# Side-chain replacements in a minibinder against a Paraglaciecola STAS domain-containing protein

Target, a STAS domain-containing protein from Paraglaciecola: MTKLQVIESPTGYFTLKGELNRNTIPRSVALATLEKRANKQGSSTLDMSGVSHTDTAGLAWLMNFLKGNQQQNVHFELIGIPKSLIKLAKISDVDSFLSVQ

Starting minibinder, 92 residues: SDKEVIQSIEENLKLVGYYYLFIHFFLKRGKKRGKLKPKEFRKEVKLLLNEMKDFIDNIEKNIKKAKSDTTEYKKKLKKAKAQHKELVRMFN

Here is the predicted structure of the unmutated complex.
Amino acid sequence: MTKLQVIESPTGYFTLKGELNRNTIPRSVALATLEKRANKQGSSTLDMSGVSHTDTAGLAWLMNFLKGNQQQNVHFELIGIPKSLIKLAKISDVDSFLSVQ
Amino acid sequence: SDKEVIQSIEENLKLVGYYYLFIHFFLKRGKKRGKLKPKEFRKEVKLLLNEMKDFIDNIEKNIKKAKSDTTEYKKKLKKAKAQHKELVRMFN
Repeated sequence: MTKLQVIESPTGYFTLKGELNRNTIPRSVALATLEKRANKQGSSTLDMSGVSHTDTAGLAWLMNFLKGNQQQNVHFELIGIPKSLIKLAKISDVDSFLSVQ
Repeated sequence: SDKEVIQSIEENLKLVGYYYLFIHFFLKRGKKRGKLKPKEFRKEVKLLLNEMKDFIDNIEKNIKKAKSDTTEYKKKLKKAKAQHKELVRMFN
């Protein structure tokens, strides 16, 4: 069951809604489309305020997404990062990476 | 159904990929920066490695259940196992 939505409105502003976890990430066509589209040059925003549930898979996905975009000179501004993801990032010593993006 | 078994294999392979890159980055960063206390560092990495192992075990189970040709999935499973072993060596 797919419970993760990715909405682009306006252009370059991406909103995640729903669950970002091991059950939704590998099944989401919308997330795969975001990954492909984000490989284009430019600055974009990822609004995570609508993420209701996340886990370690969510953090792993987010880190891979940001690192891949950074390598292609694509910079995403993150807003509304779930507190649970921030906590996981601090434990993993990667929370500064989220701030710099 | 066999479609569901194949879908599960593919989903877990994606998760293994995300975990490999994240744990590899974490191990290199943790060693280089010295930010985590040895005990916290070891506990967090062990949890991540166990979750990755669970994904790999699920792939192996589902390959055995599959009715379709799994030749390519077996190759990917072998790579995933090698990646996990590499991370364990880096951890130790």

The site on the target was mostly helical. It combined nonpolar residues, including I25, P26, A57, L59, A60, W61, M63, L88, I91 and V94, with polar T56, N64 and S92 and charged R22, R27, E35 and D93. The binder met it through helix 1, a loop and part of helix 2. All structures and binding outcomes described here were computed, and none was tested by experiment.

Each step made one replacement in the working design, meaning the best variant up to that point, and was judged against it.

## Step 1: E44F

Binder E44, which lay in helix 2 against target I91, was replaced with phenylalanine. The variant was predicted to bind far more tightly and became the working design. F44 reached target T56, L88 and I91, while binder Y19 and E51 gained hydrogen bonds to T56. An aromatic ring probably suited this largely nonpolar patch better than a carboxylate, which is costly to remove from water.

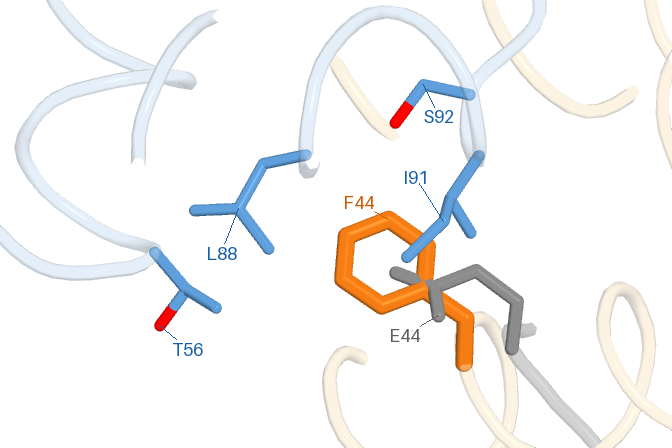
E44F, with the old side chain in gray, the new one in orange and target T56, L88, I91 and S92 in blue. Throughout, dashed lines are the polar contacts of just the one model drawn; the text goes by what most predictions agree on, which may be fewer bonds.

## Step 2: E51R

Arginine replaced binder E51, which formed a salt bridge with target R22 and a hydrogen bond to T56. Predicted binding was weaker, so E51 stayed. R51 made neither bond and only grazed T56. Placing a positive charge near R22 was likely unfavorable, and new packing by binder Y19, K35 and F55 did not compensate.

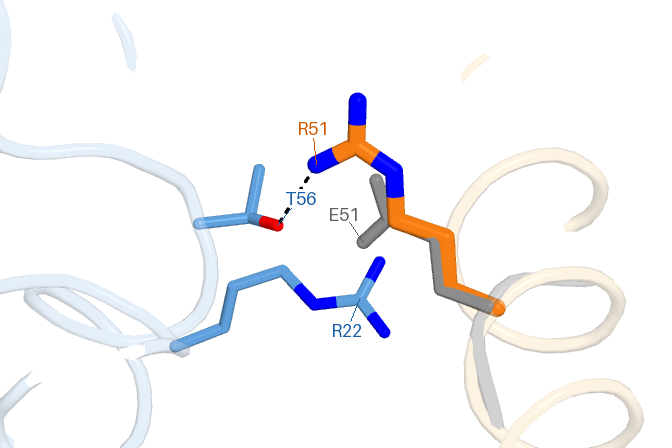
E51R with target R22 and T56.

## Step 3: Y18V

Binder Y18 in helix 1 was changed to valine. It had contacted target I25, A60, W61 and N64, with hydrogen bonds to E35 and, through its backbone, to N64. The variant was predicted to bind about as well and was not kept. V18 retained only the A60 contact and the backbone bond, and binder Y19 and L21 lost their packing against A60 and N64, respectively. The contacts did not explain why these losses cost so little.

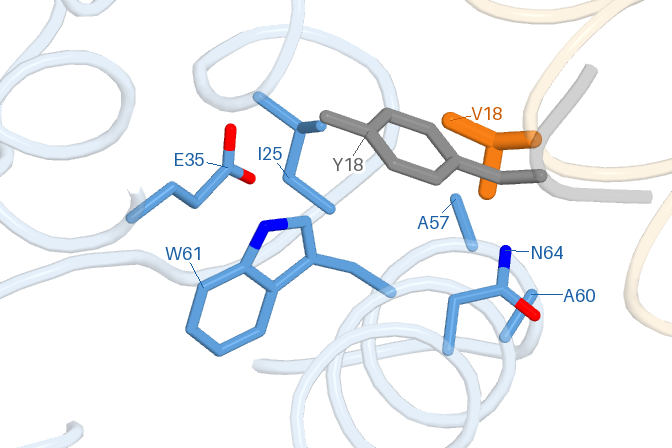
Y18V with target I25, E35, A57, A60, W61 and N64.

## Step 4: K32Y

Tyrosine replaced binder K32, a helix 1 residue with no consistent target contact. Predicted binding hardly moved, and K32 remained. Y32 likewise found no lasting partner, suggesting a position outside the interface.

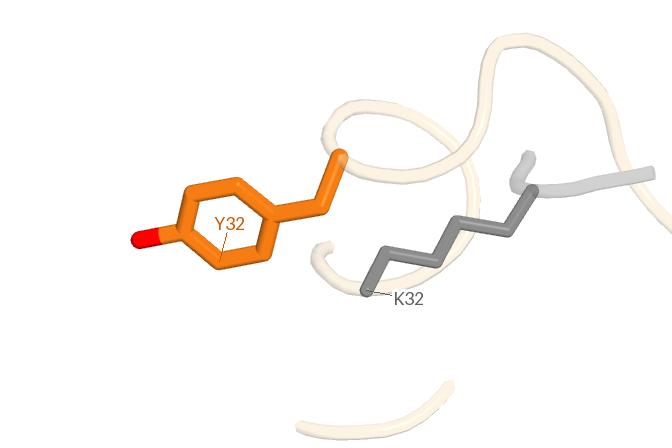
K32Y, with the old binder overlaid on the new pose and no target residue near enough to draw.

## Step 5: K46I

In helix 2, binder K46 did not reliably touch the target and was exchanged for isoleucine. The variant was predicted to bind similarly and was set aside. I46 also stayed out of contact, so its nonpolar surface presumably had no target surface to cover.

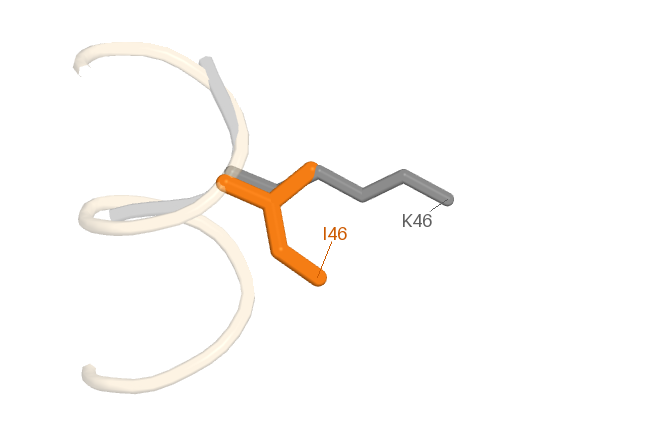
K46I, with no target residue within drawing range.

## Step 6: Y19V

Valine replaced binder Y19 in helix 1, which rested on target A57 and A60 and hydrogen-bonded to T56 and the A57 backbone. This design was predicted to bind far worse, and Y19 was retained. V19 merely brushed A60. The short side chain apparently could not fill the ring's space, and it had no hydroxyl to offer the polar partners.

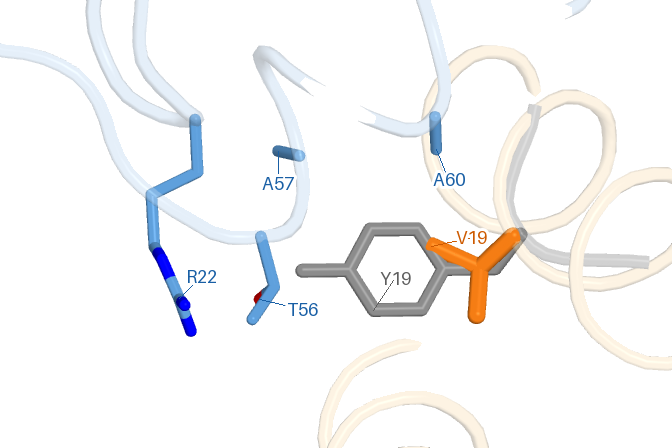
Y19V with target R22, T56, A57 and A60.

## Step 7: K35H

Binder loop residue K35, in marginal contact with target D93, became histidine. Predicted binding was essentially unchanged, and K35 stayed. H35 touched D93 just as lightly, so little seemed to be gained or lost.

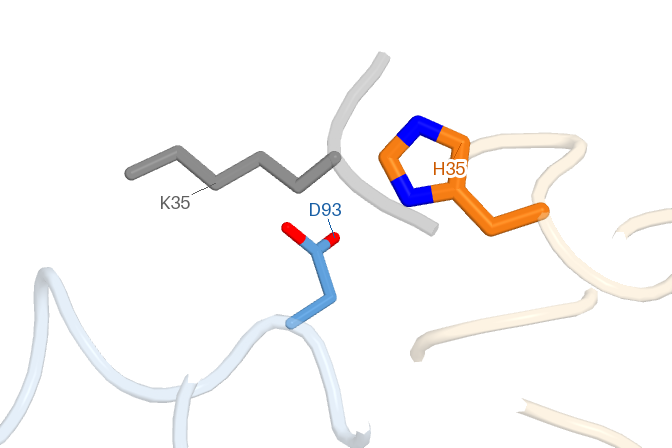
K35H with target D93, the old binder superimposed on the new pose.

## Step 8: L21N

Binder L21 in helix 1 leaned against target N64 and was replaced with asparagine. The result was predicted to bind more tightly, and L21N joined E44F in the working design. N21 formed a hydrogen bond to N64. Its amide probably matched the target's amide better than leucine, whose side chain cannot hydrogen-bond.

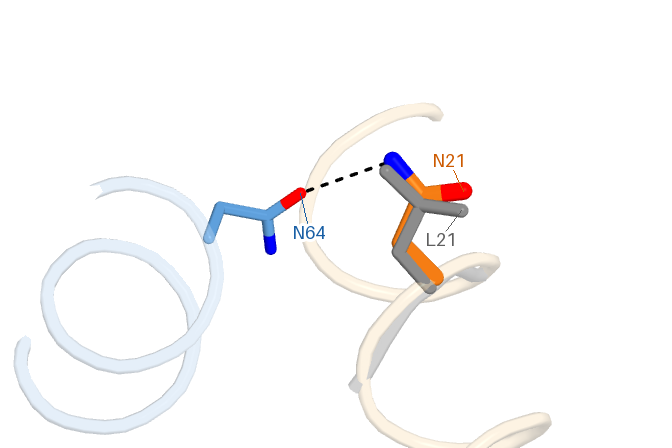
L21N with target N64.

## Step 9: Y18V

Valine again replaced binder Y18, now alongside N21. The tyrosine still contacted target I25, A60, W61 and N64 and held its hydrogen bonds to E35 and N64. The variant was predicted to bind more weakly, so Y18 remained. V18 again kept only the A60 contact and the backbone bond to N64, but here the N21 hydrogen bond also disappeared. The ring may have helped position N21, which would account for the difference from step 3.

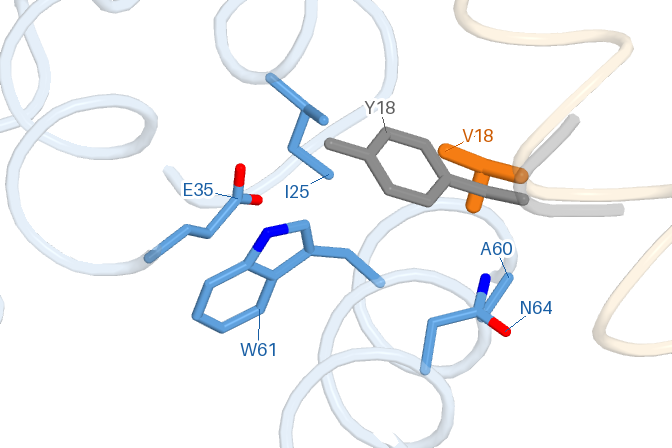
Y18V with target I25, E35, A60, W61 and N64.

## Step 10: G17S

Serine replaced binder G17, a helix 1 residue that scarcely reached target N64. The two designs were predicted to bind about equally, and glycine stayed. S17 remained at the fringe of N64, apparently too poorly placed to add a hydrogen bond.

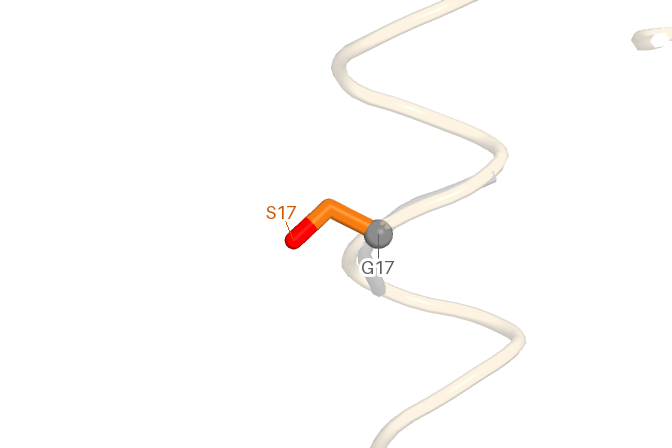
G17S, with no target residue close enough to show.

## Step 11: K14Y

Binder K14 in helix 1, which lay against target P26 and hydrogen-bonded to its backbone, was changed to tyrosine. Much weaker binding was predicted, and the replacement was dropped. Y14 contacted target I25 and P26, and binder R33 gained packing against target D93, but the backbone bond was gone. That loss may have contributed, as may a poorer fit of the rigid ring in place of flexible lysine.

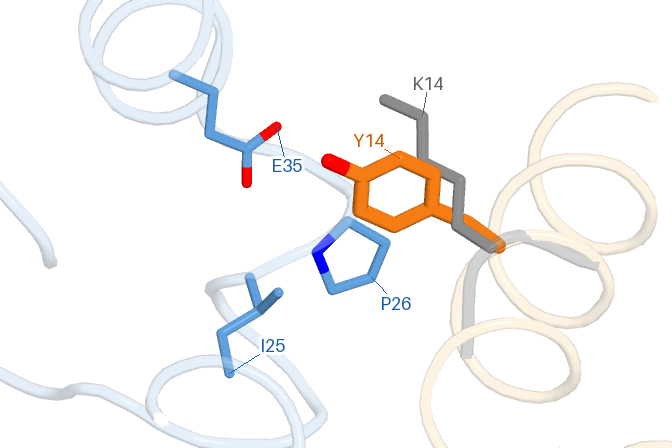
K14Y with target I25, P26 and E35.

## Step 12: L36Q

Glutamine replaced binder L36, a loop residue touching target D93. The variant was predicted to bind about as tightly and was not adopted. Q36 had no persistent target contact, suggesting that leucine against a charged aspartate had contributed little.

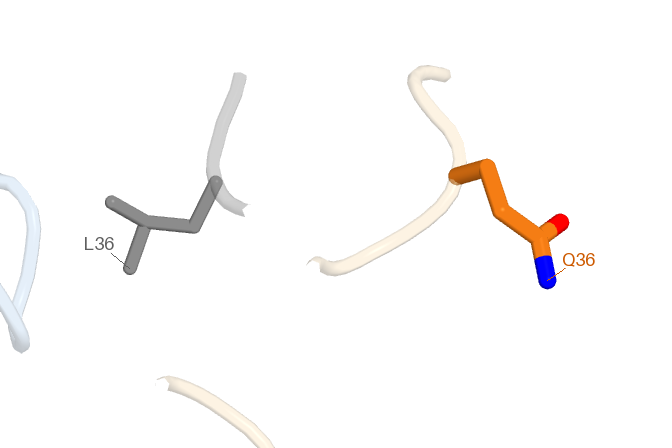
L36Q, with the old binder overlaid on the new pose and no target residue in drawing range.

## Step 13: E11Q

Binder E11 in helix 1 contacted target P26 and R27, forming a salt bridge with the latter, and was replaced with glutamine. Predicted binding stayed level, and E11 was kept. Q11 preserved both packing contacts without the salt bridge, so the charge pair was probably of limited value.

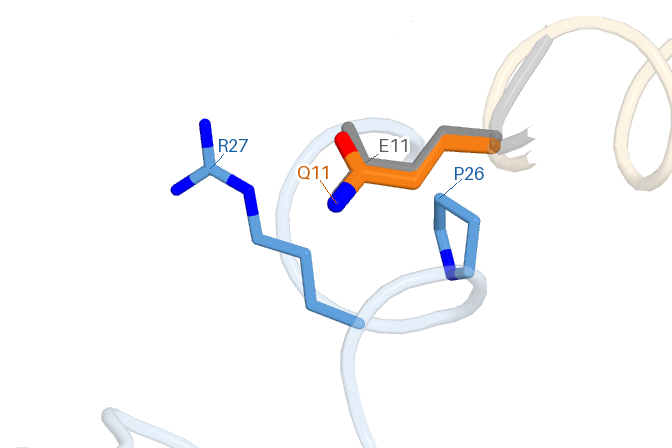
E11Q with target P26 and R27.

## Step 14: F25Y

Tyrosine replaced binder F25, which sat in helix 1 against target M63, K67 and V94. No clear change in binding was predicted, and F25 remained. Y25 kept K67 and V94 but lost M63, while binder R29 gained a salt bridge with target D93. These changes may have been minor or may have offset each other.

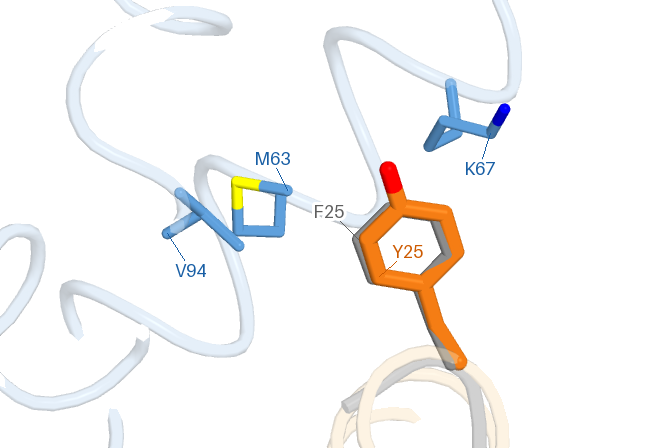
F25Y with target M63, K67 and V94.

## Step 15: E11N

Binder E11, still touching target P26 and paired with R27, was shortened to asparagine. This variant was predicted to bind comparably and was not carried forward. N11 touched only P26, suggesting that even the packing against R27 was dispensable.

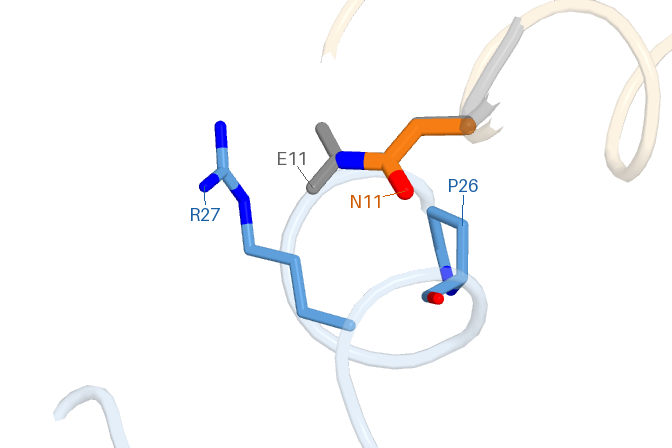
E11N with target P26 and R27.

## Step 16: F26I

Isoleucine replaced binder F26, which met target S92 from helix 1. The variant was predicted to bind better and became the working design. I26 still contacted S92. Nearby, binder F25 reached target F97, and target D93 gained a salt bridge with binder R29 and packing from binder R33. The smaller side chain may have let this end of the helix settle more closely.

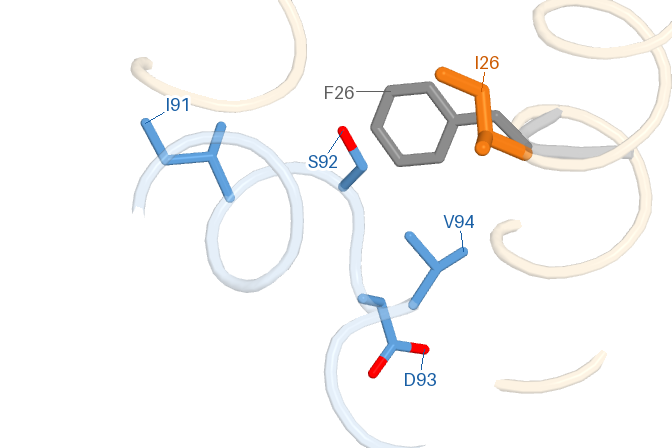
F26I with target I91, S92, D93 and V94.

## Step 17: Y18W

Tryptophan replaced binder Y18, which contacted target I25, A60, W61 and N64 and hydrogen-bonded to E35 and N64. Binding was predicted to be much the same, so tyrosine stayed. W18 kept the packing and the backbone bond to N64, added target P26 and lost the E35 bond. A broad aromatic surface seemed sufficient without the hydroxyl.

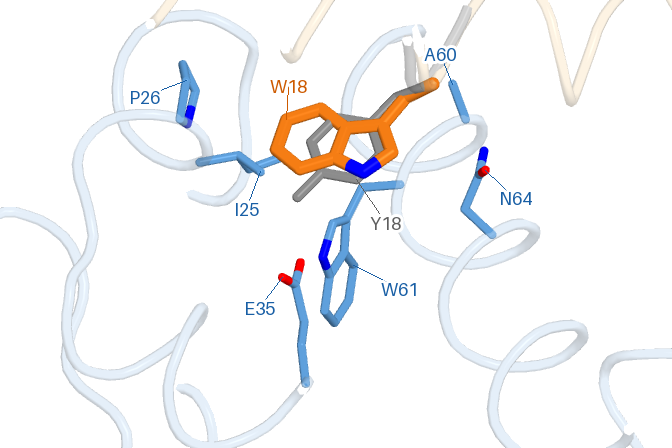
Y18W with target I25, P26, E35, A60, W61 and N64.

## Step 18: E11Q

With I26 now present, glutamine again replaced binder E11, which touched target P26 and R27 and formed a salt bridge with R27. The variant was predicted to bind about equally well, leaving the working design unchanged. Q11 kept the packing and exchanged the salt bridge for a hydrogen bond. Binder K14 lost its bond to the P26 backbone, so the loss of that bond alone probably did not explain step 11.

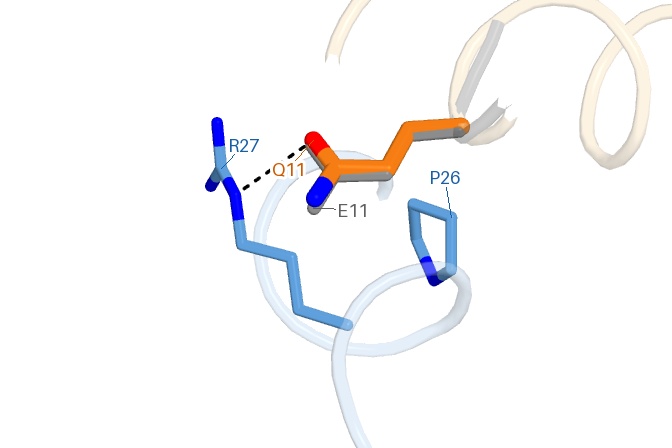
E11Q beside target P26 and R27.

## The combined design: L21N/F26I/E44F

The best design overall carried L21N/F26I/E44F. It was predicted to bind far more tightly than the start, and its interface was modeled with confidence.

Final sequence: SDKEVIQSIEENLKLVGYYYNFIHFILKRGKKRGKLKPKEFRKFVKLLLNEMKDFIDNIEKNIKKAKSDTTEYKKKLKKAKAQHKELVRMFN

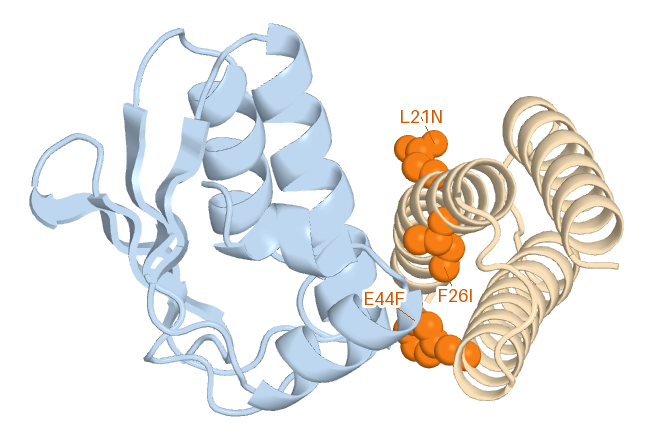
The whole final complex, with the target in pale blue, the binder in pale orange and the L21N/F26I/E44F side chains as orange spheres.

## What the predictions favored for this target

On binder helix 2, the predictions favored a large nonpolar residue at position 44, where phenylalanine ultimately contacted target T56, L59, L88, I91 and S92. At position 51, they favored glutamate facing target R22 and T56.

On helix 1, they favored lysine at 14 beside target P26, tyrosine or tryptophan at 18 over I25, A60 and W61, and tyrosine at 19 against T56 and A57. Asparagine was preferred at 21 opposite target N64, and isoleucine over phenylalanine at 26 beside S92. Position 25 accepted either phenylalanine or tyrosine. Binder L15, F22, R29 and R33 also lined the interface, but were never varied.

The choices to avoid, by these predictions, were valine at binder position 19, valine at 18 once N21 was present, tyrosine at 14, glutamate at 44 and arginine at 51. The replacements tried at binder positions 11, 17, 32, 35, 36 and 46 made little predicted difference.